# Substitutions in a nanobody against the toxin RelE

The starting design was a 113-residue nanobody (VHH) with no settled position on its target, the addiction module toxin RelE from Planctomycetota. All structures and changes in binding described here were computed, and none was measured.

Target sequence, possibly one domain of the protein: MAYRVEIDRQALKVMAGLPNKIQRQIAERIDSLADDPFPPDAEQIKGQVDIRRIRSGDYRIAYTIRKNILCVLVLRIGDRKDFYRYFDR

Starting nanobody: DVQLQASGGGSVQAGGSLRLSCVASQNISNILLMGWYRQVPGSQRERVALIINGGTDYAGSVEGRFTISRDNAKNSIYLQMNNLKPEDSAVYYCRALSSGDYWGQGTQVTVSS

A model of the two together, with the target as the first chain:
């Protein structure tokens, strides 16, 4: 079963500014979510019930799953140092 | 919004070649990945060939026989398929993933013994 993937426009802009090798690694992780949105390293972000994150090197990818329409929505891509500031209060 | 139109499928004998084309309705810059997938009825869709920002990836079953390419001037991507085998028979779909996830309508490839 394959999921459709959507990417938040700001997340895509952040990705476009990264080195080509990093973009490729992240793109491969995102594509893999279409086949299995529950990889072993996926963790729920604290305080965010329906948001998960996965890793690609020093980068984190936040996403949510809309199972009823088979959609994975990528919400944020960022360096681990700055990534969780988006979700802090 | 990007709309994709796939073409170039058909029937061919084993060992033959086909070239699939996929034309986008607008410039396909800033795309995270683009590529070709295929599906046989009753099976999950399978990755065939991807272009990911400066690199290409191929399924092991097609490596060395298939070549993906992009022509930005024509808003197009292509799949050159050489030395075709009966197991390559499928509907082939092109895809472009950016902020949205765009899929072509598919084109049938049939390879007979």
């Amino acid at each position: 079963m394959a999921y459709r993937v959507e990417i938040d426009r700001q997340a895509l802009k952040v990705m476009a500014g990264l080195p080509n090798k990093i973009q490729r690694q992240i793109a491969e992780r995102i594509d893999s979510l279409a086949d299995d949105p529950f990889p072993p390293d996926a963790e729920q972000i604290k305080g965010q019930v329906d948001i998960r994150r996965i890793r690609s090197g020093d980068y984190r990818i936040a996403y949510t799953i809309r199972k009823n329409i088979l959609c994975v929505l990528v919400l944020r891509i960022g360096d681990r140092k700055d990534f969780y500031r988006y979700f802090d209060r | 919004d990007v709309q994709l139109q796939a073409s170039g499928g058909g029937s061919v004998q084993a060992g033959g070649s086909l070239r699939l084309s996929c034309v986008a309705s607008q410039n396909i810059s800033n795309i995270l990945l683009m590529g070709w997938y295929r599906q046989v009825p009753g099976s999950q869709r399978e990755r065939v060939a991807l272009i990911i920002n400066g690199g290409t990836d191929y399924a092991g079953s097609v490596e060395g026989r298939f070549t993906i390419s992009r022509d930005n001037a024509k808003n197009s991507i292509y799949l050159q398929m050489n030395n075709l085998k009966p197991e390559d028979s499928a509907v082939y779909y092109c895809r472009a993933l950016s902020s949205g996830d765009y899929w072509g309508q598919g084109t049938q490839v049939t390879v007979s013994s």

Residues are numbered sequentially along each chain, not by an antibody scheme. Every substitution was in the nanobody, and each candidate was built on the running best and compared with it.

## Arg95Met

The first candidate replaced a charged CDR3 arginine, which had no assignable contacts, with neutral methionine. Arg95Met was likely a setback for predicted binding. The nanobody still could not be placed reliably, so no contact explained the decline, and the starting design stayed.

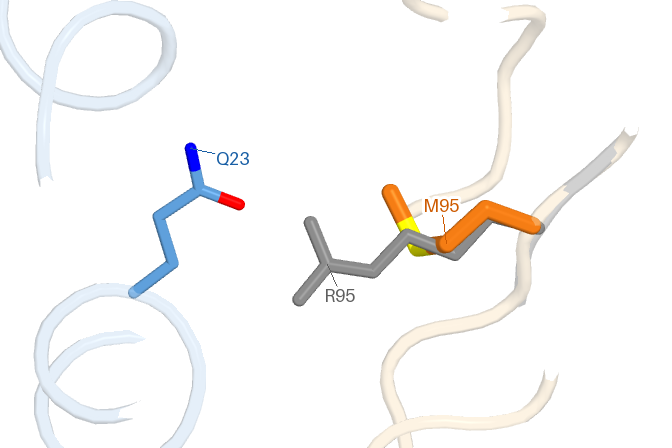
Arg95Met near the target's Gln23, with the old binder laid onto the new pose, the old side chain in gray, the new in orange and target residues in blue. The close-ups each come from a single predicted structure, whose polar contacts are dashed; the description keeps to bonds found in a majority of the models.

## Asp57Lys

This substitution reversed the charge of CDR2's Asp57, which likewise had no known partner. Scoring Asp57Lys suggested far better binding. A defined pose emerged, with Lys57 forming a salt bridge to the target's helical Glu28. Turning a possible repulsion between two acids into an attraction probably anchored the loop. This became the running best.

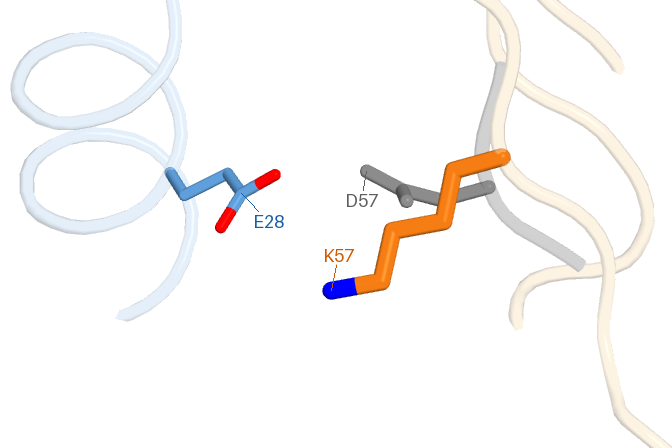
Asp57Lys with the target's Glu28.

## Leu97Phe and Ser99Thr

In CDR3, Leu97 rested on Val5 and Ile7 of a target strand, and Ser99 shared a backbone-to-backbone hydrogen bond with Ile7. With Leu97Phe and Ser99Thr in place, predicted binding fell sharply. The pose became uncertain. Either the aromatic ring or the added methyl could have crowded the strand, and both were dropped.

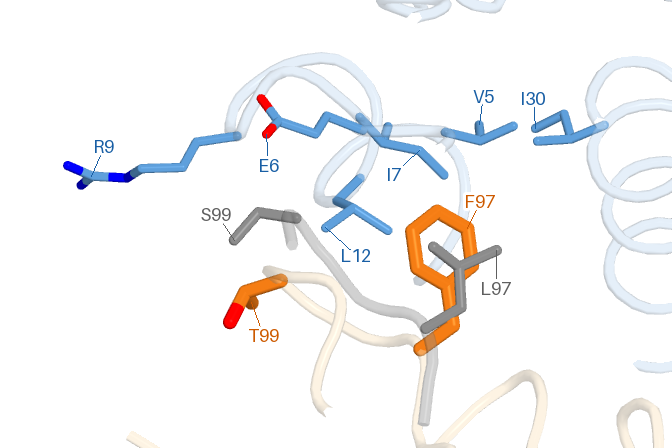
Leu97Phe and Ser99Thr with the target's Val5, Ile7, Arg9 and Leu12.

## Leu32Glu

CDR1's Leu32, here exchanged for an acid, lay against the target's Met15, Ala27 and Ile30. Predicted binding by the Leu32Glu variant trailed the running best by far. No dependable pose remained, plausibly because burying a carboxylate in a hydrophobic patch strips away its water without supplying a partner.

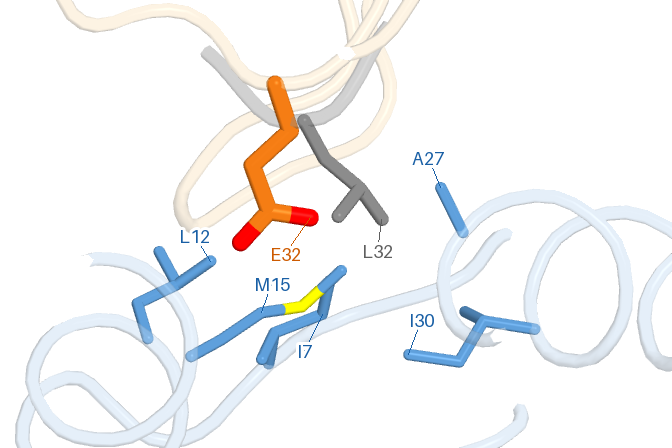
Leu32Glu, laid onto the earlier design's pose, with the target's Met15, Ala27 and Ile30.

## Gly55Leu and Ser99Gly

CDR2's Gly55 only grazed the target's Arg24, while Ser99 held its backbone bond to Ile7. Gly55Leu with Ser99Gly was likely a wash for predicted binding. Leu55 leaned on Arg24, and Gly99 kept the bond, which needs no side chain. Elsewhere, gains and losses may have cancelled: Lys57 and Asp101 added packing, while Leu32 and Asn53 lost some. Neither substitution was kept.

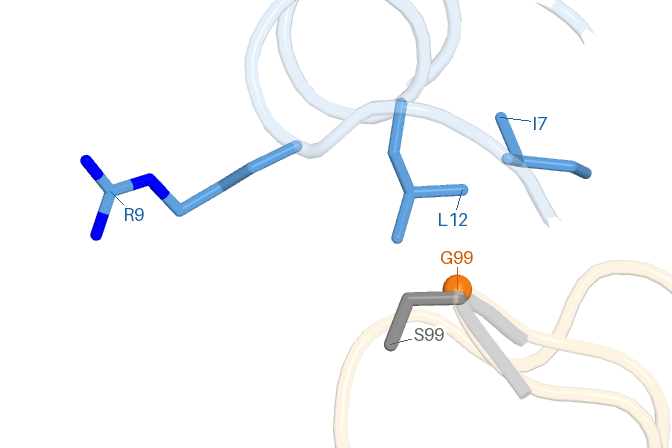
Ser99Gly with the target's Ile7, Arg9 and Leu12.

## Ser99Ile

Next, Ser99, backbone-bonded to the target's Ile7, became a branched hydrophobic residue. Scoring Ser99Ile suggested poorer binding. Ile99 packed against the target's Arg9 and Leu12, and Leu32 reached Ile7, but the backbone bond disappeared. The bulk probably disturbed a strand pairing worth more than the added packing, and serine stayed.

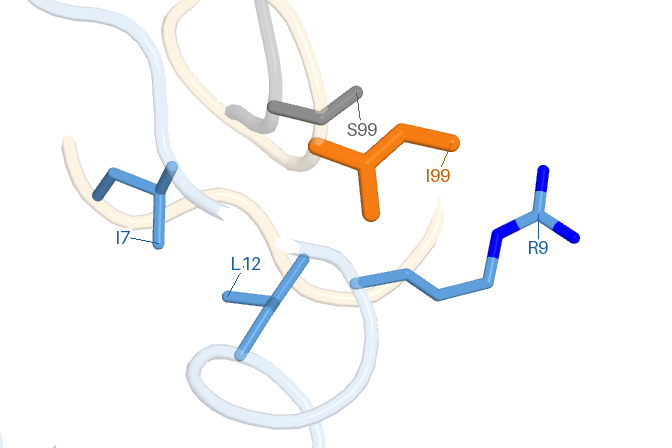
Ser99Ile with the target's Ile7, Arg9 and Leu12.

## Asn53Val

CDR2's Asn53 hydrogen-bonded to the target's Asn20 and lay against both it and Gln23. With Asn53Val in place, predicted binding rose. Valine gave up the hydrogen bond but spanned Asn20, Gln23 and Arg24. Polar side chains have nonpolar stems, and covering these may have paid more than a bond that competes with water. Val53 joined Lys57 in the running best.

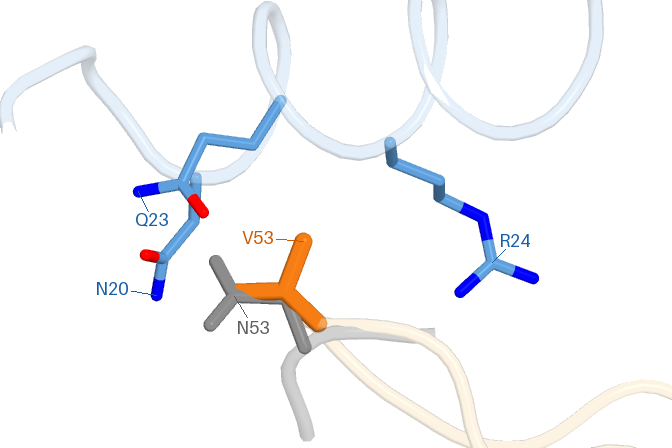
Asn53Val with the target's Asn20, Gln23 and Arg24.

## Asn30Ser

This candidate shortened CDR1's Asn30, which touched the target's Leu12. Predicted binding by the Asn30Ser variant resembled that of the running best. Serine made the same contact, suggesting that the amide added little. Asparagine was retained.

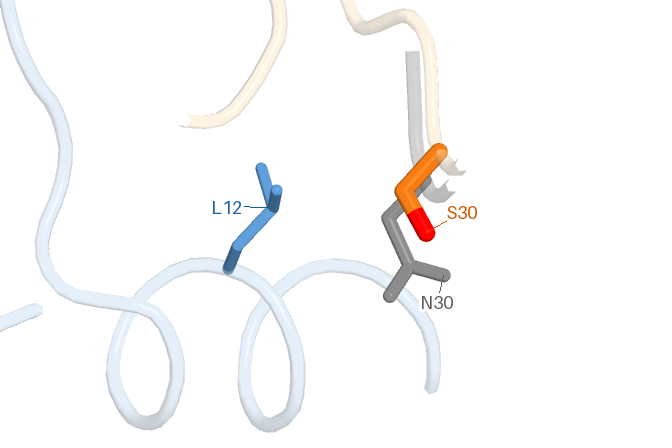
Asn30Ser with the target's Leu12.

## Ser98Gly

CDR3's Ser98 merely brushed the target's Ile7 and Leu12. Ser98Gly was likely a setback for predicted binding. Glycine brushed the same residues, so the contacts did not explain the result. Extra flexibility may have made the loop costlier to fix in place, and Ser98 stayed.

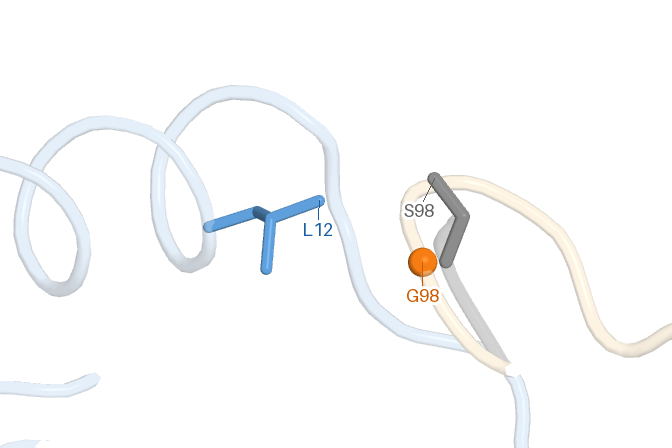
Ser98Gly with the target's Leu12.

## Leu32Phe

Here Leu32, seated on the target's Met15, Ala27 and Ile30, became aromatic. Scoring Leu32Phe suggested much poorer binding. The ring met Leu12 and Met15 but missed Ala27 and Ile30. Asn30 lost the target's Leu12, although Asp101 gained a backbone bond with Val5. Together with the glutamate result, this implied that the patch needed the right shape as well as hydrophobicity.

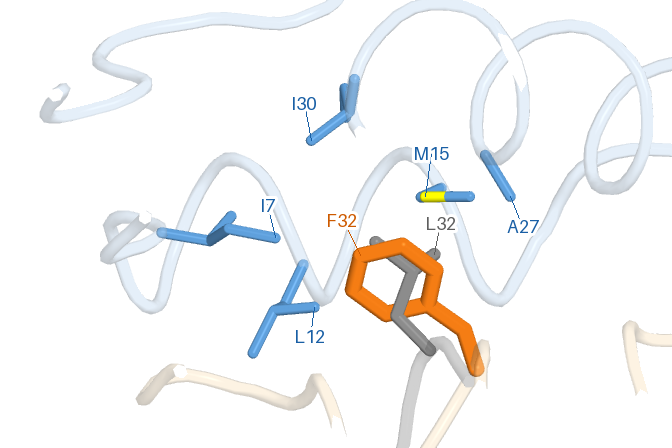
Leu32Phe with the target's Leu12, Met15, Ala27 and Ile30.

## Gly55Ala and Asp101Val

Gly55 had no steady contact at this stage, while CDR3's Asp101 packed and hydrogen-bonded with the target's Arg4 and Val5. With Gly55Ala and Asp101Val in place, predicted binding fell steeply. The pose shifted. Ala55 met Arg24, and Val101 touched Val5 and Ala34, keeping a bond to Val5 but losing Arg4. New hydrogen bonds formed elsewhere, while Asn30 and Leu32 lost packing. Since leucine had seemed tolerable at 55, Asp101Val was the likelier cause, though it was not tested alone. Both were discarded.

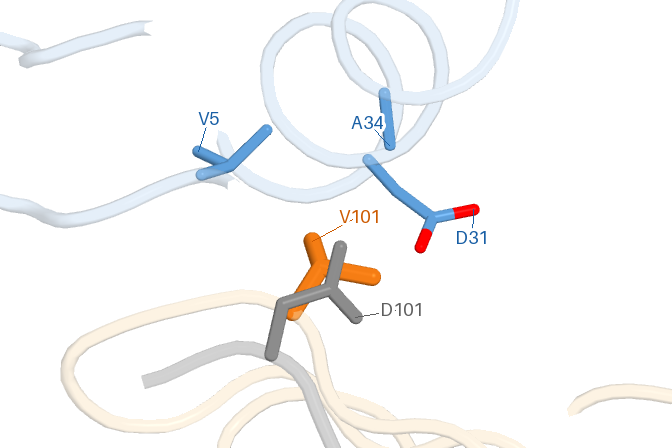
Asp101Val, with the old binder laid onto the new pose, near the target's Val5, Asp31 and Ala34.

## Gly54Trp

CDR2's Gly54, in faint contact with the target's Arg24, was given the largest side chain. Predicted binding by the Gly54Trp variant lagged far behind the running best. Tryptophan packed against and hydrogen-bonded to the target's Asn20, so the contacts did not account for the loss. The loop may have needed glycine's small size or backbone freedom.

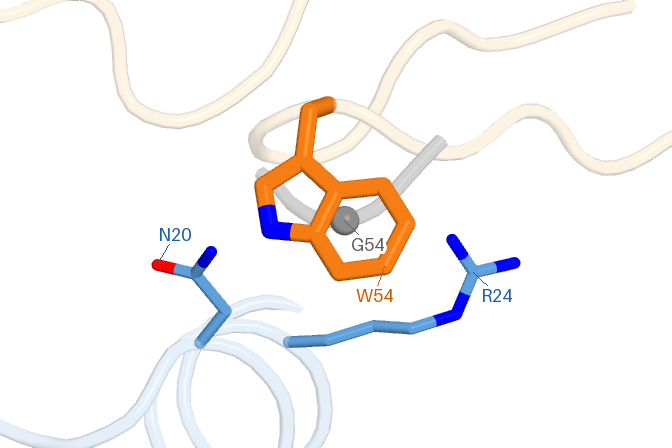
Gly54Trp with the target's Asn20 and Arg24.

## Leu32Phe and Asp101Tyr

This candidate put aromatic rings at Leu32, on the target's Met15, Ala27 and Ile30, and at Asp101, on its Arg4 and Val5. The pair was likely a major setback for predicted binding. The nanobody could no longer be placed with confidence. Leu32Phe had already fared badly alone, so tyrosine's share was unknown, and neither was kept.

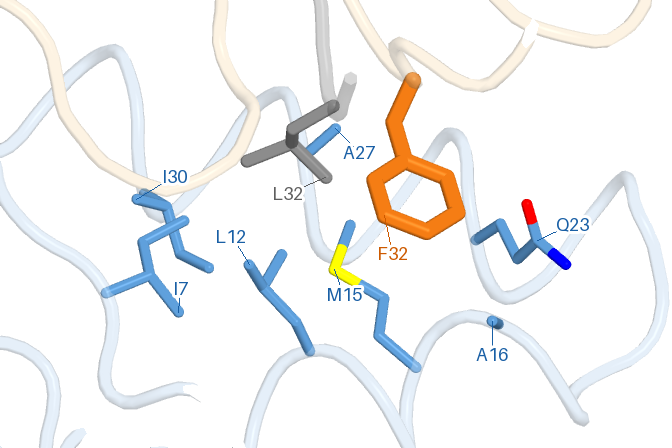
Leu32Phe with the target's Leu12, Met15, Ala27 and Ile30.

## Thr56Pro

CDR2's Thr56 had no consistent contact with the target. Scoring Thr56Pro suggested better binding. Proline hardly touched the target's Arg24, but the backbone of Val53 gained a hydrogen bond to that arginine. Proline restricts backbone rotation and may have held the loop in a useful shape. It entered the running best.

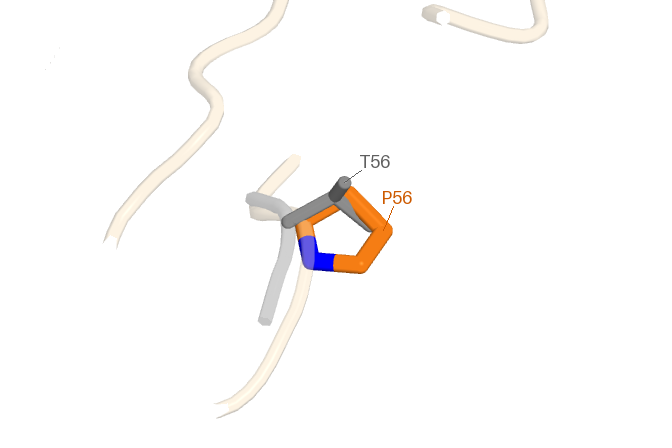
Thr56Pro, with no target residue close enough to be drawn.

## Gly54Trp alongside Pro56

Gly54, still skimming the target's Arg24, was replaced again in the proline-containing loop. With Gly54Trp in place, predicted binding dropped heavily. Trp54 lay against Asn20 and Arg24 and bonded to the backbone of Asn20. Arg24 traded its bond with the nanobody's Val53 backbone for bonds with the backbones of Ile52 and Pro56. Again more contacts accompanied a worse result, consistent with strain in the loop, and glycine stayed.

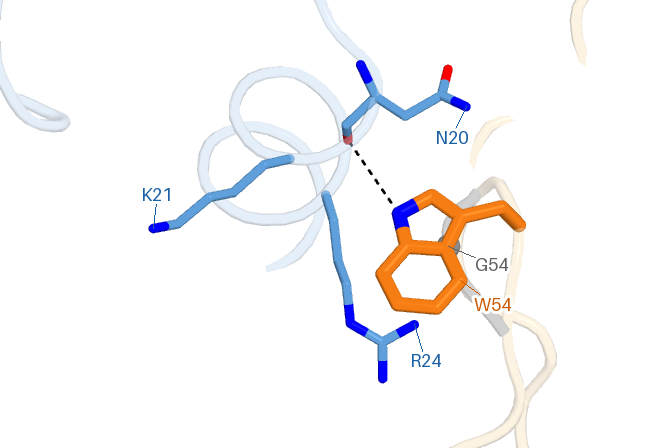
Gly54Trp with the target's Asn20, Lys21 and Arg24.

## Leu97Arg

Leu97, resting on the target's Val5 and Ile7, was exchanged for a long, charged residue. Predicted binding by the Leu97Arg variant fell far short of the running best. The pose was lost, as it had been in the candidate carrying Phe97. This nonpolar spot probably suited a compact aliphatic side chain, and leucine stayed.

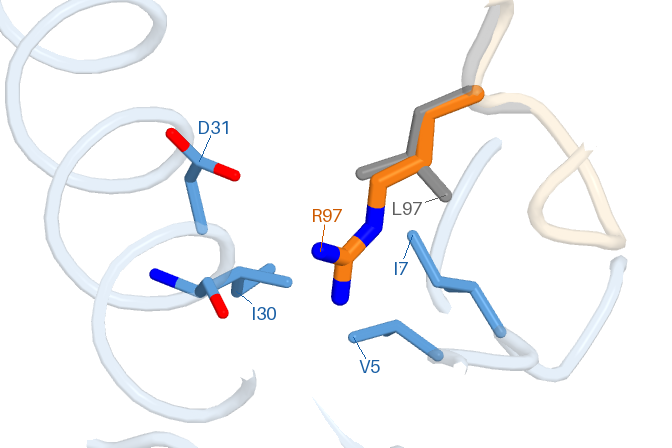
Leu97Arg, laid onto the earlier design's pose, with the target's Val5, Ile7, Ile30 and Asp31.

## Leu32Ile and Gly100Arg

Leu32 sat on the target's Met15, Ala27 and Ile30, and CDR3's Gly100 barely reached Val5. Leu32Ile with Gly100Arg was likely an improvement in predicted binding. Ile32 kept Met15 and Ala27 and exchanged Ile30 for Ile7, while Arg100 formed a salt bridge with the target's Glu6. A similarly sized aliphatic residue and a new charge pair were both plausible contributors, but neither was isolated. Both were carried forward.

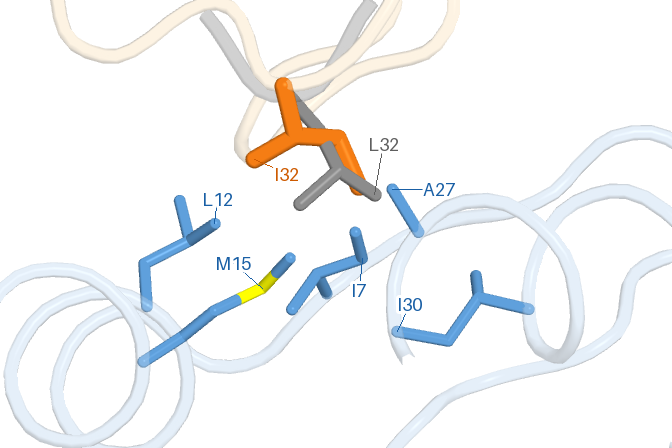
Leu32Ile with the target's Ile7, Met15, Ala27 and Ile30.

## Leu33Gly and Pro56Tyr

CDR1's Leu33 lay against the target's Asp31, and Pro56 was in glancing contact with Arg24. Scoring Leu33Gly with Pro56Tyr suggested far poorer binding. No reliable pose survived. Removing leucine's packing, releasing proline's constraint or both could have been responsible, and the running best was unchanged.

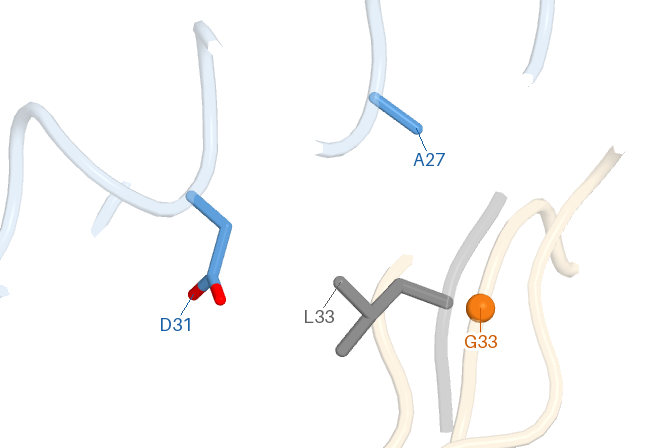
Leu33Gly, laid onto the earlier design's pose, with the target's Ala27 and Asp31.

## Gly55Val

By now the backbone of Gly55 hydrogen-bonded to the target's Arg24. With Gly55Val in place, predicted binding stayed about level. Valine packed on Arg24 instead, while the nanobody's Ile32, Tyr37 and Val53 each lost a contact. The exchange apparently brought no net gain, and glycine was retained.

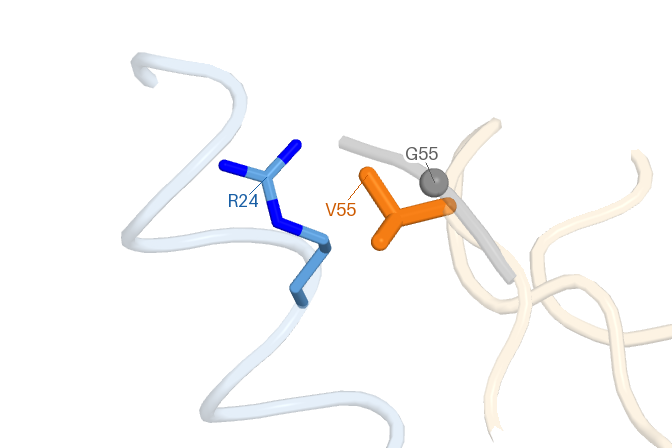
Gly55Val with the target's Arg24.

## The resulting design

The overall best carried Leu32Ile, Asn53Val, Thr56Pro, Asp57Lys and Gly100Arg. It had a confidently modelled interface and far better predicted binding than the start.

Final nanobody: DVQLQASGGGSVQAGGSLRLSCVASQNISNIILMGWYRQVPGSQRERVALIIVGGPKYAGSVEGRFTISRDNAKNSIYLQMNNLKPEDSAVYYCRALSSRDYWGQGTQVTVSS

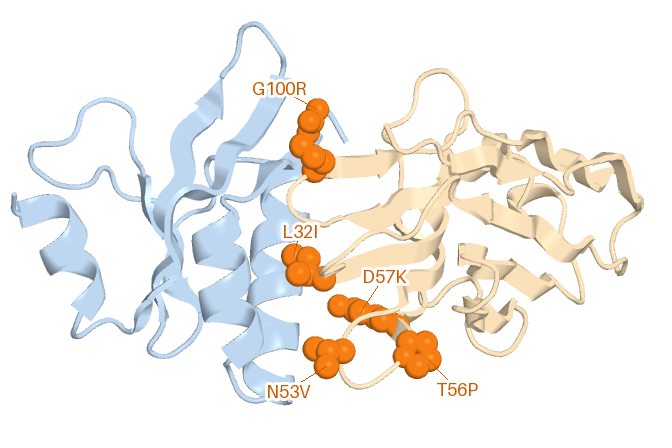
The whole final complex, with the target in pale blue, the binder in pale orange and side chains that differ from the start as orange spheres.

## What this target wants from a binder

The predictions favored positive side chains facing the target's acids. Lys57 paired with Glu28, the clearest single gain, and Arg100 paired with Glu6. The nanobody's Arg95 and framework Arg47 both bridged to the target's Asp31, with Arg47 also reaching Asp35. Leu33 and Tyr37 met Asp31 too, and Tyr37 and Trp103 covered the target's Met1.

On the nonpolar surface, the predictions favored medium-sized aliphatic residues: isoleucine or leucine at nanobody position 32, against the target's Met15 and Ala27, and leucine at 97, against Val5 and Ile7. Along the target's strand, they favored a small residue at 99 that preserved the backbone bond to Ile7, with serine kept at 98 and, less certainly, aspartate at 101. In CDR2, Ile52 and Val53 lay along the helix bearing the target's Arg24, apparently supported by Gly54 and Pro56, while positions 55 and, in CDR1, 30 seemed more forgiving.

The modelled results argued against charges or aromatic rings at 32 and probably 97, isoleucine at 99 and tryptophan at 54. Added contacts did not reliably improve predicted binding, especially where they displaced an existing backbone bond.